# Reading a Nanobody Interface: Strands, Helix and Three Loops

Target, ribosome hibernation promoting factor from Candidatus Kryptonia (possibly one domain of it): MAVRITGHHVEMTEQIKNYIEKEVTRLDKFFNGIIDVEVILRQDTKHNHLKEVGIMVKVYEHKLTAKATDQDILKAFDKSLTKVEKQLIKFKDKLKSHR
Starting design, a nanobody: QVQLVESGGGLVQAGGSLRLSCAASGRTSDISAMGWFRQAPGKEREFVAAIDLIFEITYYADSVKGRFTISRDNAKNTVYLQMNSLKPEDTAVYYCAADEVFLPSTSSSDWDYWGQGTQVTVSS

Predicted starting complex, target first:
């Protein structure tokens, strides 16, 4: 699993990078077919007090994406990660239904 | 809550072009993707195109690849469907859809929010 983290107009401390990498690596607990994860961190252009986090997960030939916002960048990340986790569970269930 | 408003439908000759617009309003900060479905009379609603609002990854049904282009206005929560080389088979009500988590799926049941639809009629 390859992980890429990109920041646009946000502070990218080593603490933030390490937290995100650790939490993203735990996605393997839900699905072992994950190839790539991309995380984009940015300032919300419409609301300058909000941060936006997008997560893309490549699993087999599919790409799952989610985003969330919060005043706190790590809370925005946690929200976005929770959304992706729910979709990974749904995706796994669809594969098991003999489709 | 998210509201979707489509516009740009109408009557056009075969071979012609139309551009559909869908404006999203309300609690749009959590919307990750927008897309288009269509439904002809007596048929099931079918996937047309989708775009991811962060990574701008696009997806198309095979029947429209090369003819239709989905895009977004980066400054607004608005997506467009440019429809070129229109055929009578493209006649349908076109629905805008939005989703909080984008799993690339052609199933309408995986999309959270829907517009009211706009009629596109292609005359032969």
């Amino acid at each position: 699993m390859a992980v890429r983290i990109t920041g646009h107009h946000v502070e990218m401390t080593e603490q933030i990078k390490n937290y995100i990498e650790k939490e993203v690596t735990r996605l393997d607990k839900f699905f072992n077919g994950i190839i790539d994860v991309e995380v984009i961190l940015r300032q919300d252009t419409k609301h300058n007090h909000l941060k936006e986090v997008g997560i893309m997960v490549k699993v087999y030939e599919h790409k799952l994406t989610a985003k969330a916002t919060d005043q706190d960048i790590l809370k925005a990340f946690d929200k976005s990660l929770t959304k992706v986790e729910k979709q990974l569970i749904k995706f796994k269930d669809k594969l098991k239904s003999h489709r | 809550q998210v509201q979707l408003v489509e516009s740009g439908g109408g009557l056009v000759q075969a071979g012609g072009s139309l551009r559909l617009s869908c404006a999203a309003s309300g609690r749009t900060s959590d919307i990750s993707a927008m897309g288009w479905f269509r439904q002809a009379p007596g048929k099931e609603r079918e996937f047309v195109a989708a775009i991811d609002l962060i990574f701008e990854i696009t997806y198309y049904a095979d029947s429209v690849k090369g003819r239709f282009t989905i895009s977004r206005d980066n400054a607004k929560n608005t997506v467009y469907l440019q429809m070129n080389s229109l055929k009578p088979e493209d006649t349908a009500v076109y629905y805008c859809a939005a989703d909080e988590v984008f799993l690339p799926s052609t199933s309408s049941s995986d999309w959270d929010y829907w517009g009211q639809g706009t009629q596109v009629t292609v005359s032969s």

The target belongs to a family of proteins that help bacteria idle their ribosomes when growth slows. The structures here are computer models, and the effects on binding are predictions scored from those models, not measurements. Residues are numbered sequentially along each chain, not by an antibody scheme.

The site combines β-strands with one face of a helix. The strands supply greasy residues (I40, I55, M56, L64, A66) among charged ones (E38, R42, E52, K63, K67). The helix supplies K83, Q87, K90, F91 and K94. In the starting model, the binder's CDR1 sits near K67 and K83, its CDR2 lies over the strands, and its CDR3 runs between strand and helix. Each round mutates the current parent, the best design so far.

## CDR2 over the strands, and the rim

Problem: The first round tests I54M in CDR2. In the parent, I54 of the binder rests against the target's E52 and K67. What does a longer, more flexible greasy side chain do here?

Solution: The mutation is predicted to be helpful, and M54 is carried forward. In the model, M54 keeps E52 and K67 and adds I40, R42 and G54. A likely reason is reach: methionine is long and unbranched, so it can cover more of the strand surface.

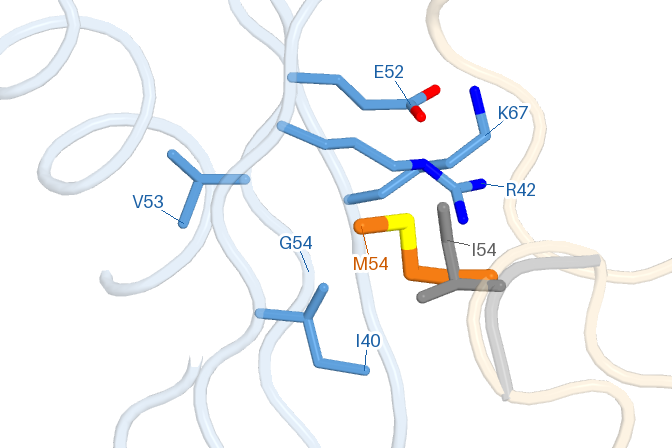
Close-up of I54M with the old side chain in gray, the new one in orange and target residues I40, R42, E52, V53, G54 and K67 in blue. Here and below, any dashes link polar atoms that lie close in one sampled model; the discussion ignores those that don't recur across predictions.

Problem: This round pairs Y59Q in CDR2 with D110N in CDR3. Y59 only grazes the target's K63, while D110 forms a salt bridge with K94 on the helix. How much do these two matter?

Solution: The pair is predicted to be harmless, with no real change either way, so the parent stays. Q59 has no steady contact with the target, and N110 keeps only a slight touch on K94. Asparagine has no charge to offer a lysine, yet the prediction hardly moves, perhaps because both positions are at the edge of the interface.

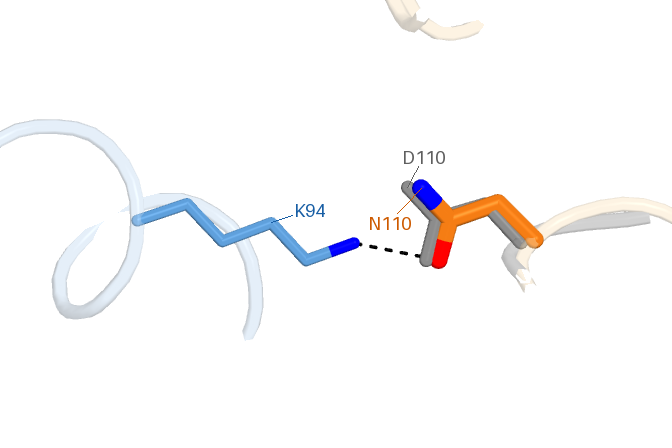
Close-up of D110N, with target residue K94.

Problem: Next come S32Y in CDR1 and F55G in CDR2. S32 rests on A66 and its side chain hydrogen-bonds to the backbone of K67. F55 covers E38, I40, G54, I55, M56 and T65. What happens when one side chain grows and the other vanishes?

Solution: Together they are predicted to be very harmful, and the parent stays. The model finds no placement it can trust, so there are no new contacts to read. Glycine has no side chain to replace the phenylalanine's broad contact, which probably contributes, but the tyrosine's share cannot be separated.

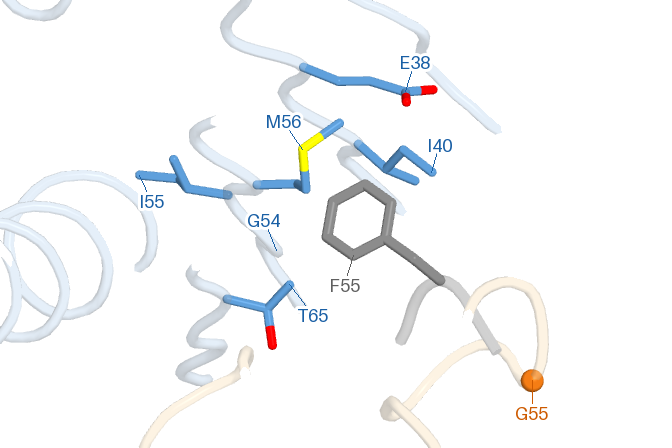
Close-up of F55G, the variant laid onto the earlier design's pose, with target residues E38, I40, G54, I55, M56 and T65.

## CDR3 between strand and helix

Problem: L103R replaces a greasy CDR3 residue with a long, positively charged one. L103 sits against the target's L64, close to a helix that carries several lysines. Does the charge cost more than the length gains?

Solution: The mutation is predicted to be helpful, and R103 joins the parent. The arginine hydrogen-bonds to Q87, while F102 gains contact with T65 and M54 with V53. Some contacts elsewhere are lost, including V101 against K83. The likely gain is a polar partner on the helix that leucine could not use.

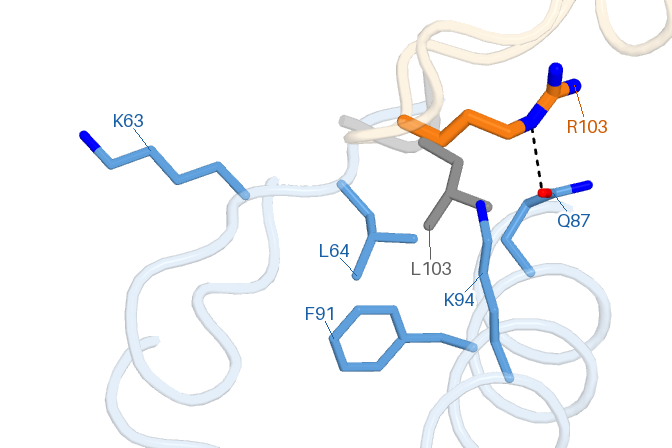
Close-up of L103R, with target residues K63, L64, Q87, F91 and K94.

Problem: F102I and R103K are tried together. F102 shares a backbone-to-backbone hydrogen bond with T65 and also rests its side chain there; R103 hydrogen-bonds to Q87. Both replacements keep the general character, greasy for greasy and positive for positive. Is that enough?

Solution: The pair is predicted to be very harmful, and the parent stays. I102 still touches T65, but the backbone hydrogen bond is gone. K103 leans on Q87 without hydrogen-bonding to it, and sits close to the like-charged K90. Those losses fit the outcome, though the round cannot say which mutation weighs more.

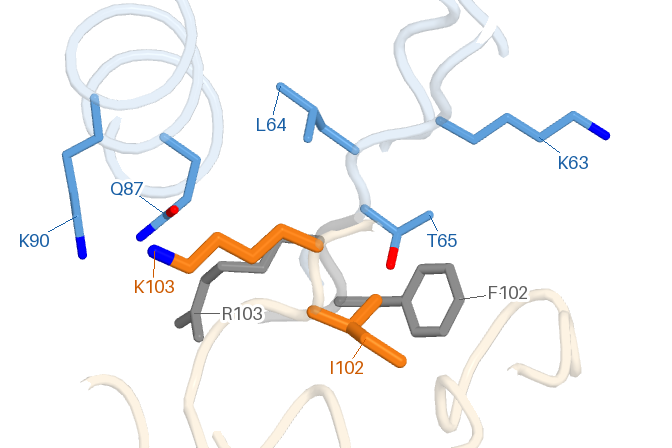
Close-up of F102I and R103K, with target residues K63, L64, T65, Q87 and K90.

## D52, F55 and their neighbours

Problem: D52R and F55Y both fall in CDR2. D52 hydrogen-bonds to T65 and rests against it, and F55 spreads over the strands from E38 to T65. One mutation reverses a charge; the other adds a hydroxyl to an aromatic ring. What is the effect?

Solution: The pair is predicted to be very harmful, and the parent stays. The modelled complex is too uncertain to give contacts. Reversing the charge at 52 brings a positive side chain to a lysine-rich surface, a plausible problem, but the tyrosine may also contribute.

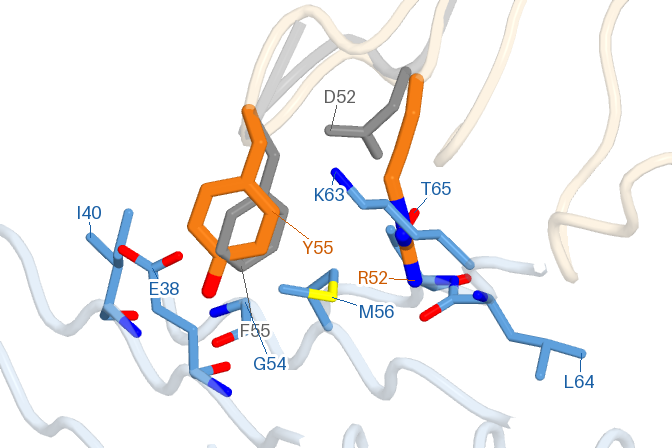
Close-up of F55Y and D52R, the variant laid onto the earlier design's pose, with target residues E38, I40, G54, M56, K63, L64 and T65.

Problem: F55W enlarges the aromatic residue in CDR2, while V101S swaps a greasy CDR3 residue for a small polar one. F55 has the same broad strand contact as before, and V101 rests on Q87 of the helix. Does the trade pay?

Solution: In this parent the pair is predicted to be very harmful, and neither mutation is kept. Again the model commits to no clear arrangement. Tryptophan is bulkier than phenylalanine and serine is less greasy than valine, but without reliable contacts neither fact can be called the cause.

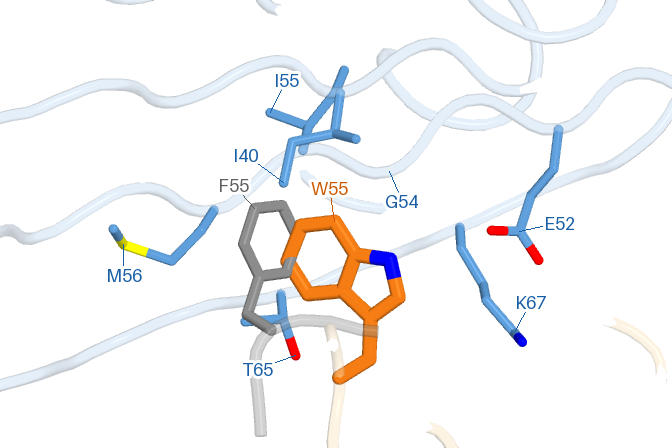
Close-up of F55W, with target residues I40, E52, G54, I55, M56, T65 and K67.

Problem: D52N stands alone this time. Asparagine is almost the same size as aspartate and can still hydrogen-bond, but it has no charge. Can it replace the D52 that pairs with T65?

Solution: The mutation is predicted to be very harmful, and D52 stays. No dependable pose emerges. Because this is a single mutation, the effect belongs to position 52. The main chemical difference is the lost negative charge, which may suit a surface rich in lysine, though the listed contact with T65 does not prove it.

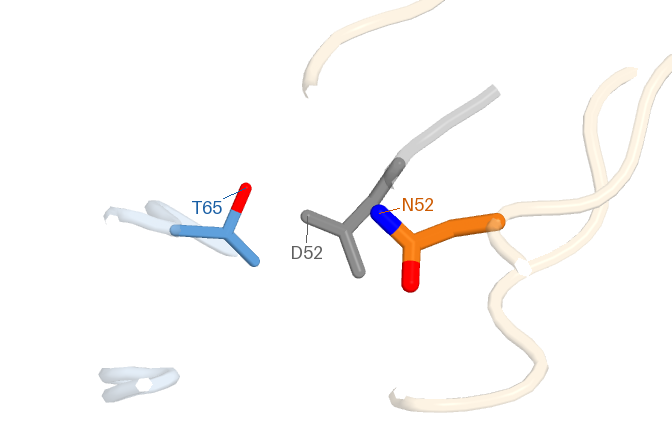
Close-up of D52N, with target residue T65.

Problem: I57Q in CDR2 is paired with V101S in CDR3. I57 sits against the target's K63, and V101 against Q87. Both mutations replace greasy side chains with polar ones. How does the interface respond?

Solution: The pair is predicted to be very harmful, and the parent stays. The model cannot settle the complex, so the contacts explain nothing directly. Losing two greasy side chains at once may be part of it, but the round does not divide the blame.

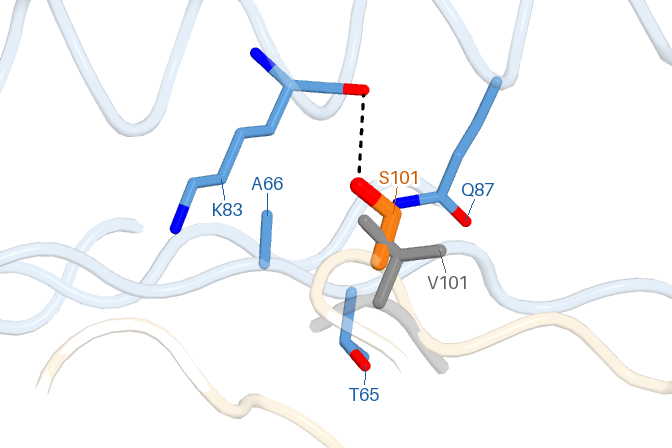
Close-up of V101S, with target residues T65, A66, K83 and Q87.

## The CDR3 tip and the CDR2 core

Problem: P104S and S105N change neighbouring residues in CDR3. P104 lies against H62 and L64 on the strand, while S105 has only a glancing contact with K94. What can two polar side chains do here?

Solution: The pair is predicted to be helpful, and both mutations are carried forward. S104 hydrogen-bonds to K63's backbone through its side chain and also pairs with it backbone to backbone. N105 rests on H62, and R103 now reaches L64. Serine's hydroxyl, which proline lacks, probably helps, but the two mutations are not tested apart.

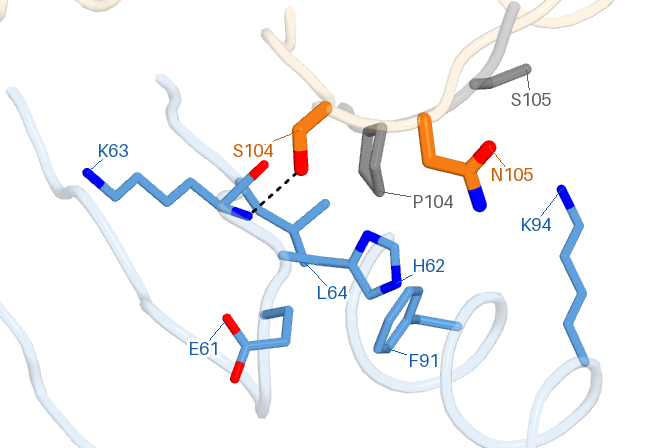
Close-up of P104S and S105N, with target residues E61, H62, K63, L64, F91 and K94.

Problem: F55I and I57L reshape the greasy part of CDR2. F55 still covers E38, I40, G54, I55, M56 and T65, and I57 still touches K63. Both new residues are greasy too. Is greasiness all that counts?

Solution: The pair is predicted to be very harmful, and the parent stays. No trustworthy pose comes out. Isoleucine is smaller than phenylalanine and has no aromatic ring, so it probably covers the strands less well. I57L changes shape more than character, and its effect remains unknown.

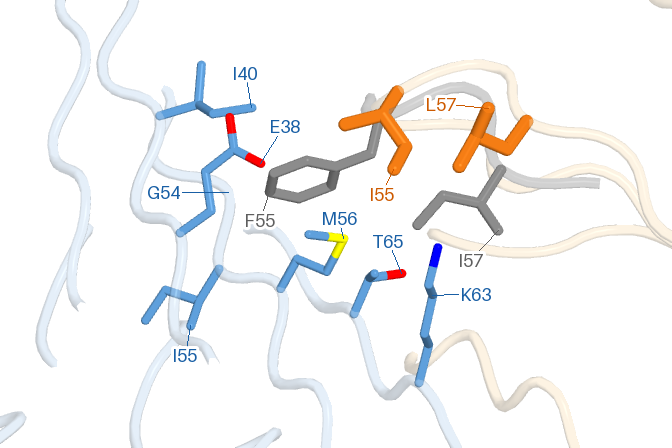
Close-up of F55I and I57L, with target residues E38, I40, G54, I55, M56, K63 and T65.

## CDR1 with its CDR2 and CDR3 neighbours

Problem: S29Q lengthens a polar residue in CDR1. S29 makes only light contact with the target's K67 and T69. Does extra length find anything useful?

Solution: The mutation is predicted to be harmless, a neutral change, so the parent stays. Q29 touches K67 and T69 as lightly as before, with a slight brush against E52. The new side chain is longer but gains no firm contact, which fits the flat result.

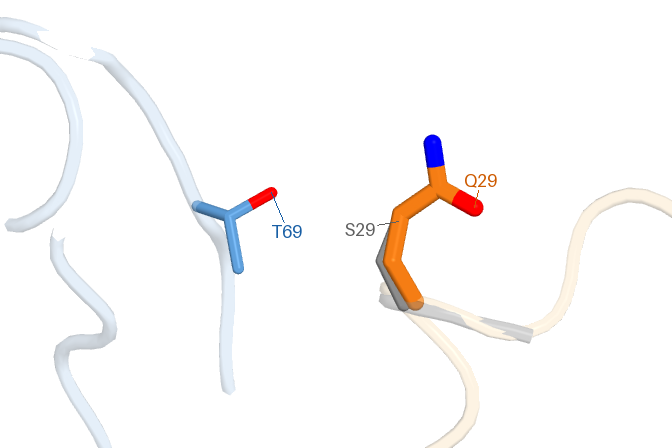
Close-up of S29Q, with target residue T69.

Problem: S29Q returns, now with F55W. S29 still has its light touch on K67 and T69, and F55 its wide strand contact. What does tryptophan do in this parent?

Solution: The pair is predicted to be harmless, with no clear gain, and the parent stays. This time the pose is readable: W55 keeps every strand contact of F55 and adds a hydrogen bond to E38, while M54 loses V53. Tryptophan's ring can hydrogen-bond and phenylalanine's cannot, but that extra bond brings no visible overall benefit here.

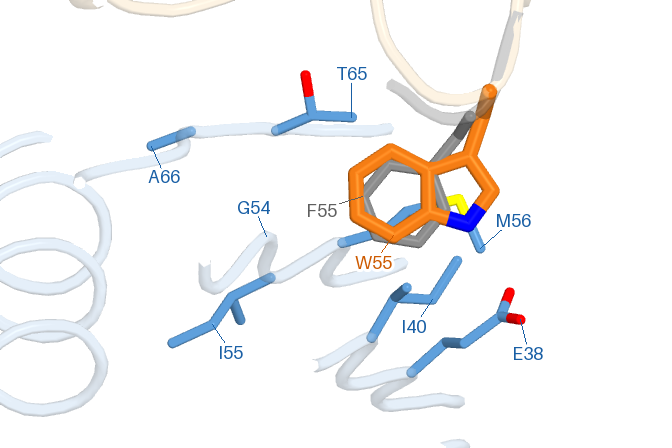
Close-up of F55W, with target residues E38, I40, G54, I55, M56, T65 and A66.

Problem: F55W and V101S are paired again, now in a parent that carries S104 and N105. F55 and V101 have the same contacts as before, the strands and Q87. Does the new background change the answer?

Solution: The pair is now predicted to be helpful, and both mutations are carried forward. W55 hydrogen-bonds to E38 and keeps the strand contacts; S101 touches A66 and Q87 and hydrogen-bonds to Q87. Serine's polarity suits that glutamine. The credit stays shared, and the earlier failure of the same pair shows how much the result depends on the background or on the modelling.

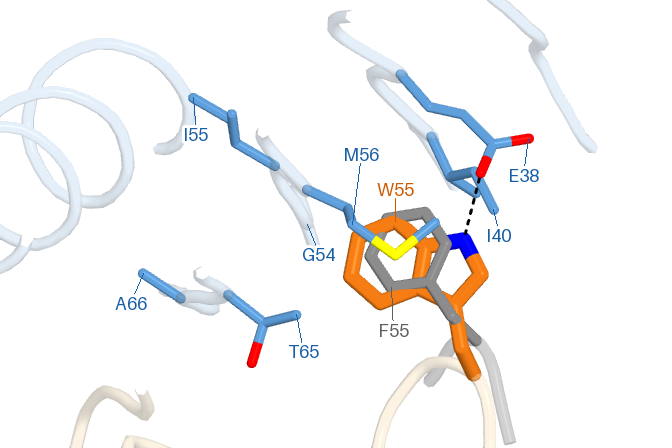
Close-up of F55W, with target residues E38, I40, G54, I55, M56, T65 and A66.

Problem: I31D puts a negative charge in CDR1. I31 hydrogen-bonds to K67 through its backbone, and its side chain has no listed contact. Should the side chain matter?

Solution: The mutation is predicted to be harmful, and I31 stays. The backbone hydrogen bond to K67 survives, and D30 gains one to K83. But S32 loses its contact with K67, W55 with E38, and S101 with A66. These scattered losses fit the outcome without explaining how the aspartate causes them.

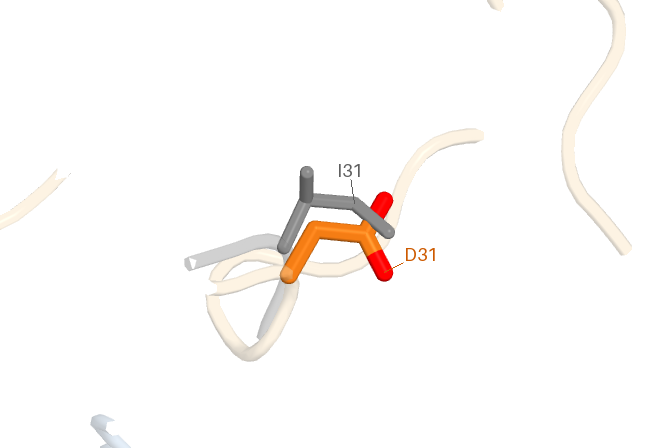
Close-up of I31D, where no target residue is close enough to be drawn.

Problem: S32R in CDR1 joins R103N in CDR3. S32 rests on A66 and K67. R103 touches L64, Q87, K90 and F91, though K94 brings a like charge nearby. What if the positive charge moves from one loop to the other?

Solution: The pair is predicted to be very harmful, and the parent stays. The model gives no reliable pose. An arginine at 32 would bring positive charge towards K67, and asparagine at 103 is much shorter than arginine. Either could hurt, and the round cannot separate them.

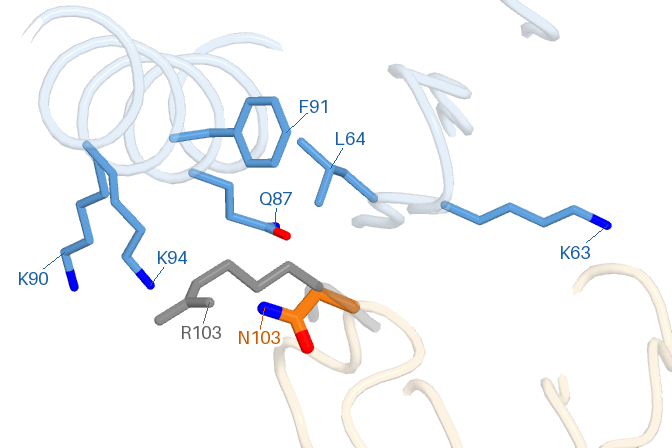
Close-up of R103N, with target residues K63, L64, Q87, K90, F91 and K94.

Problem: S29Q is tried once more, now with S32A. S29 has its usual faint contact with K67 and T69, and S32 sits on A66 and K67. The second mutation removes a hydroxyl. What follows?

Solution: The pair is predicted to be helpful, and both mutations are carried forward. Q29 now rests firmly on T69, A32 keeps A66 and K67, and E100 gains a backbone-to-backbone hydrogen bond with K67. Alanine's small, greasy side chain suits A66. S29Q alone was neutral in an earlier parent, but that does not settle how the credit divides here.

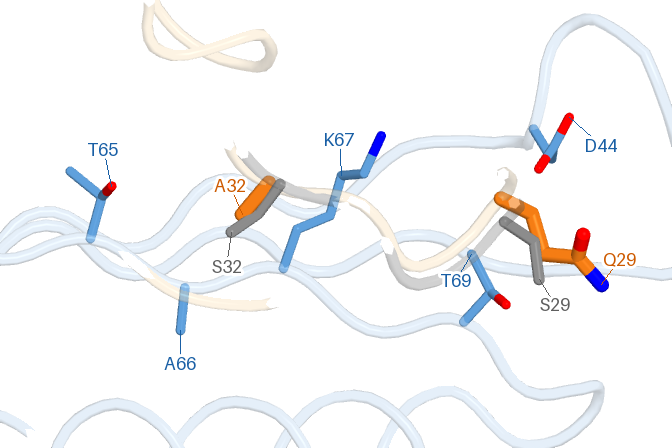
Close-up of S29Q and S32A, with target residues D44, T65, A66, K67 and T69.

## The whole interface

This last parent is the best design overall, predicted to be far better than the start. It carries S29Q, S32A, I54M, F55W, V101S, L103R, P104S and S105N.

Final design: QVQLVESGGGLVQAGGSLRLSCAASGRTQDIAAMGWFRQAPGKEREFVAAIDLMWEITYYADSVKGRFTISRDNAKNTVYLQMNSLKPEDTAVYYCAADESFRSNTSSSDWDYWGQGTQVTVSS

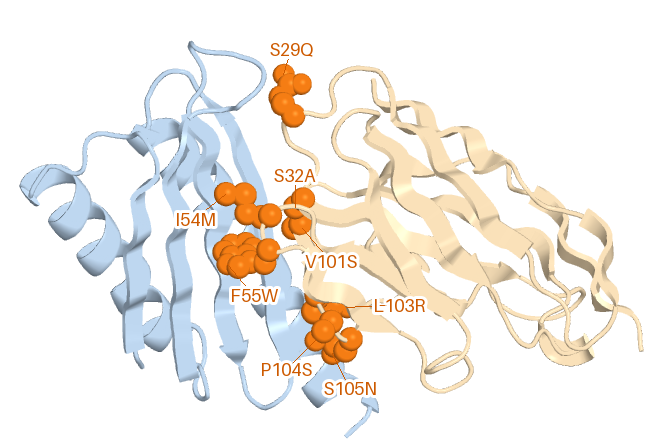
The whole final complex, with the target in pale blue, the binder in pale orange and the side chains that differ from the start as orange spheres.

## What this target wants from a binder

The predictions favor a greasy CDR2 centred on position 55, where a large aromatic side chain covers the strands from E38 to T65. Phenylalanine and tryptophan both serve there, though tryptophan failed in one background. Glycine, isoleucine and tyrosine all appear in failed pairs, so their individual effects are less certain. Methionine at 54 extends this cover. Isoleucine at 57 is best left alone, since both pairs that change it fail.

Aspartate at 52 is the clearest single requirement: even asparagine is predicted to be very harmful. Position 31 is better greasy than negatively charged.

In CDR3, the predictions favor a long arginine at 103 that can reach Q87, and small polar residues at 101, 104 and 105 that meet Q87, K63 and H62. F102 is worth keeping for its backbone hydrogen bond with T65. In CDR1, a small residue at 32 fits against A66, while tyrosine and arginine there appear only in failed pairs. Position 29 is tolerant, and the salt bridge from D110 seems less critical than its charge suggests. The main things to avoid are losing the charge at 52, shrinking the aromatic at 55, and adding positive charge near the lysines without a polar partner in reach.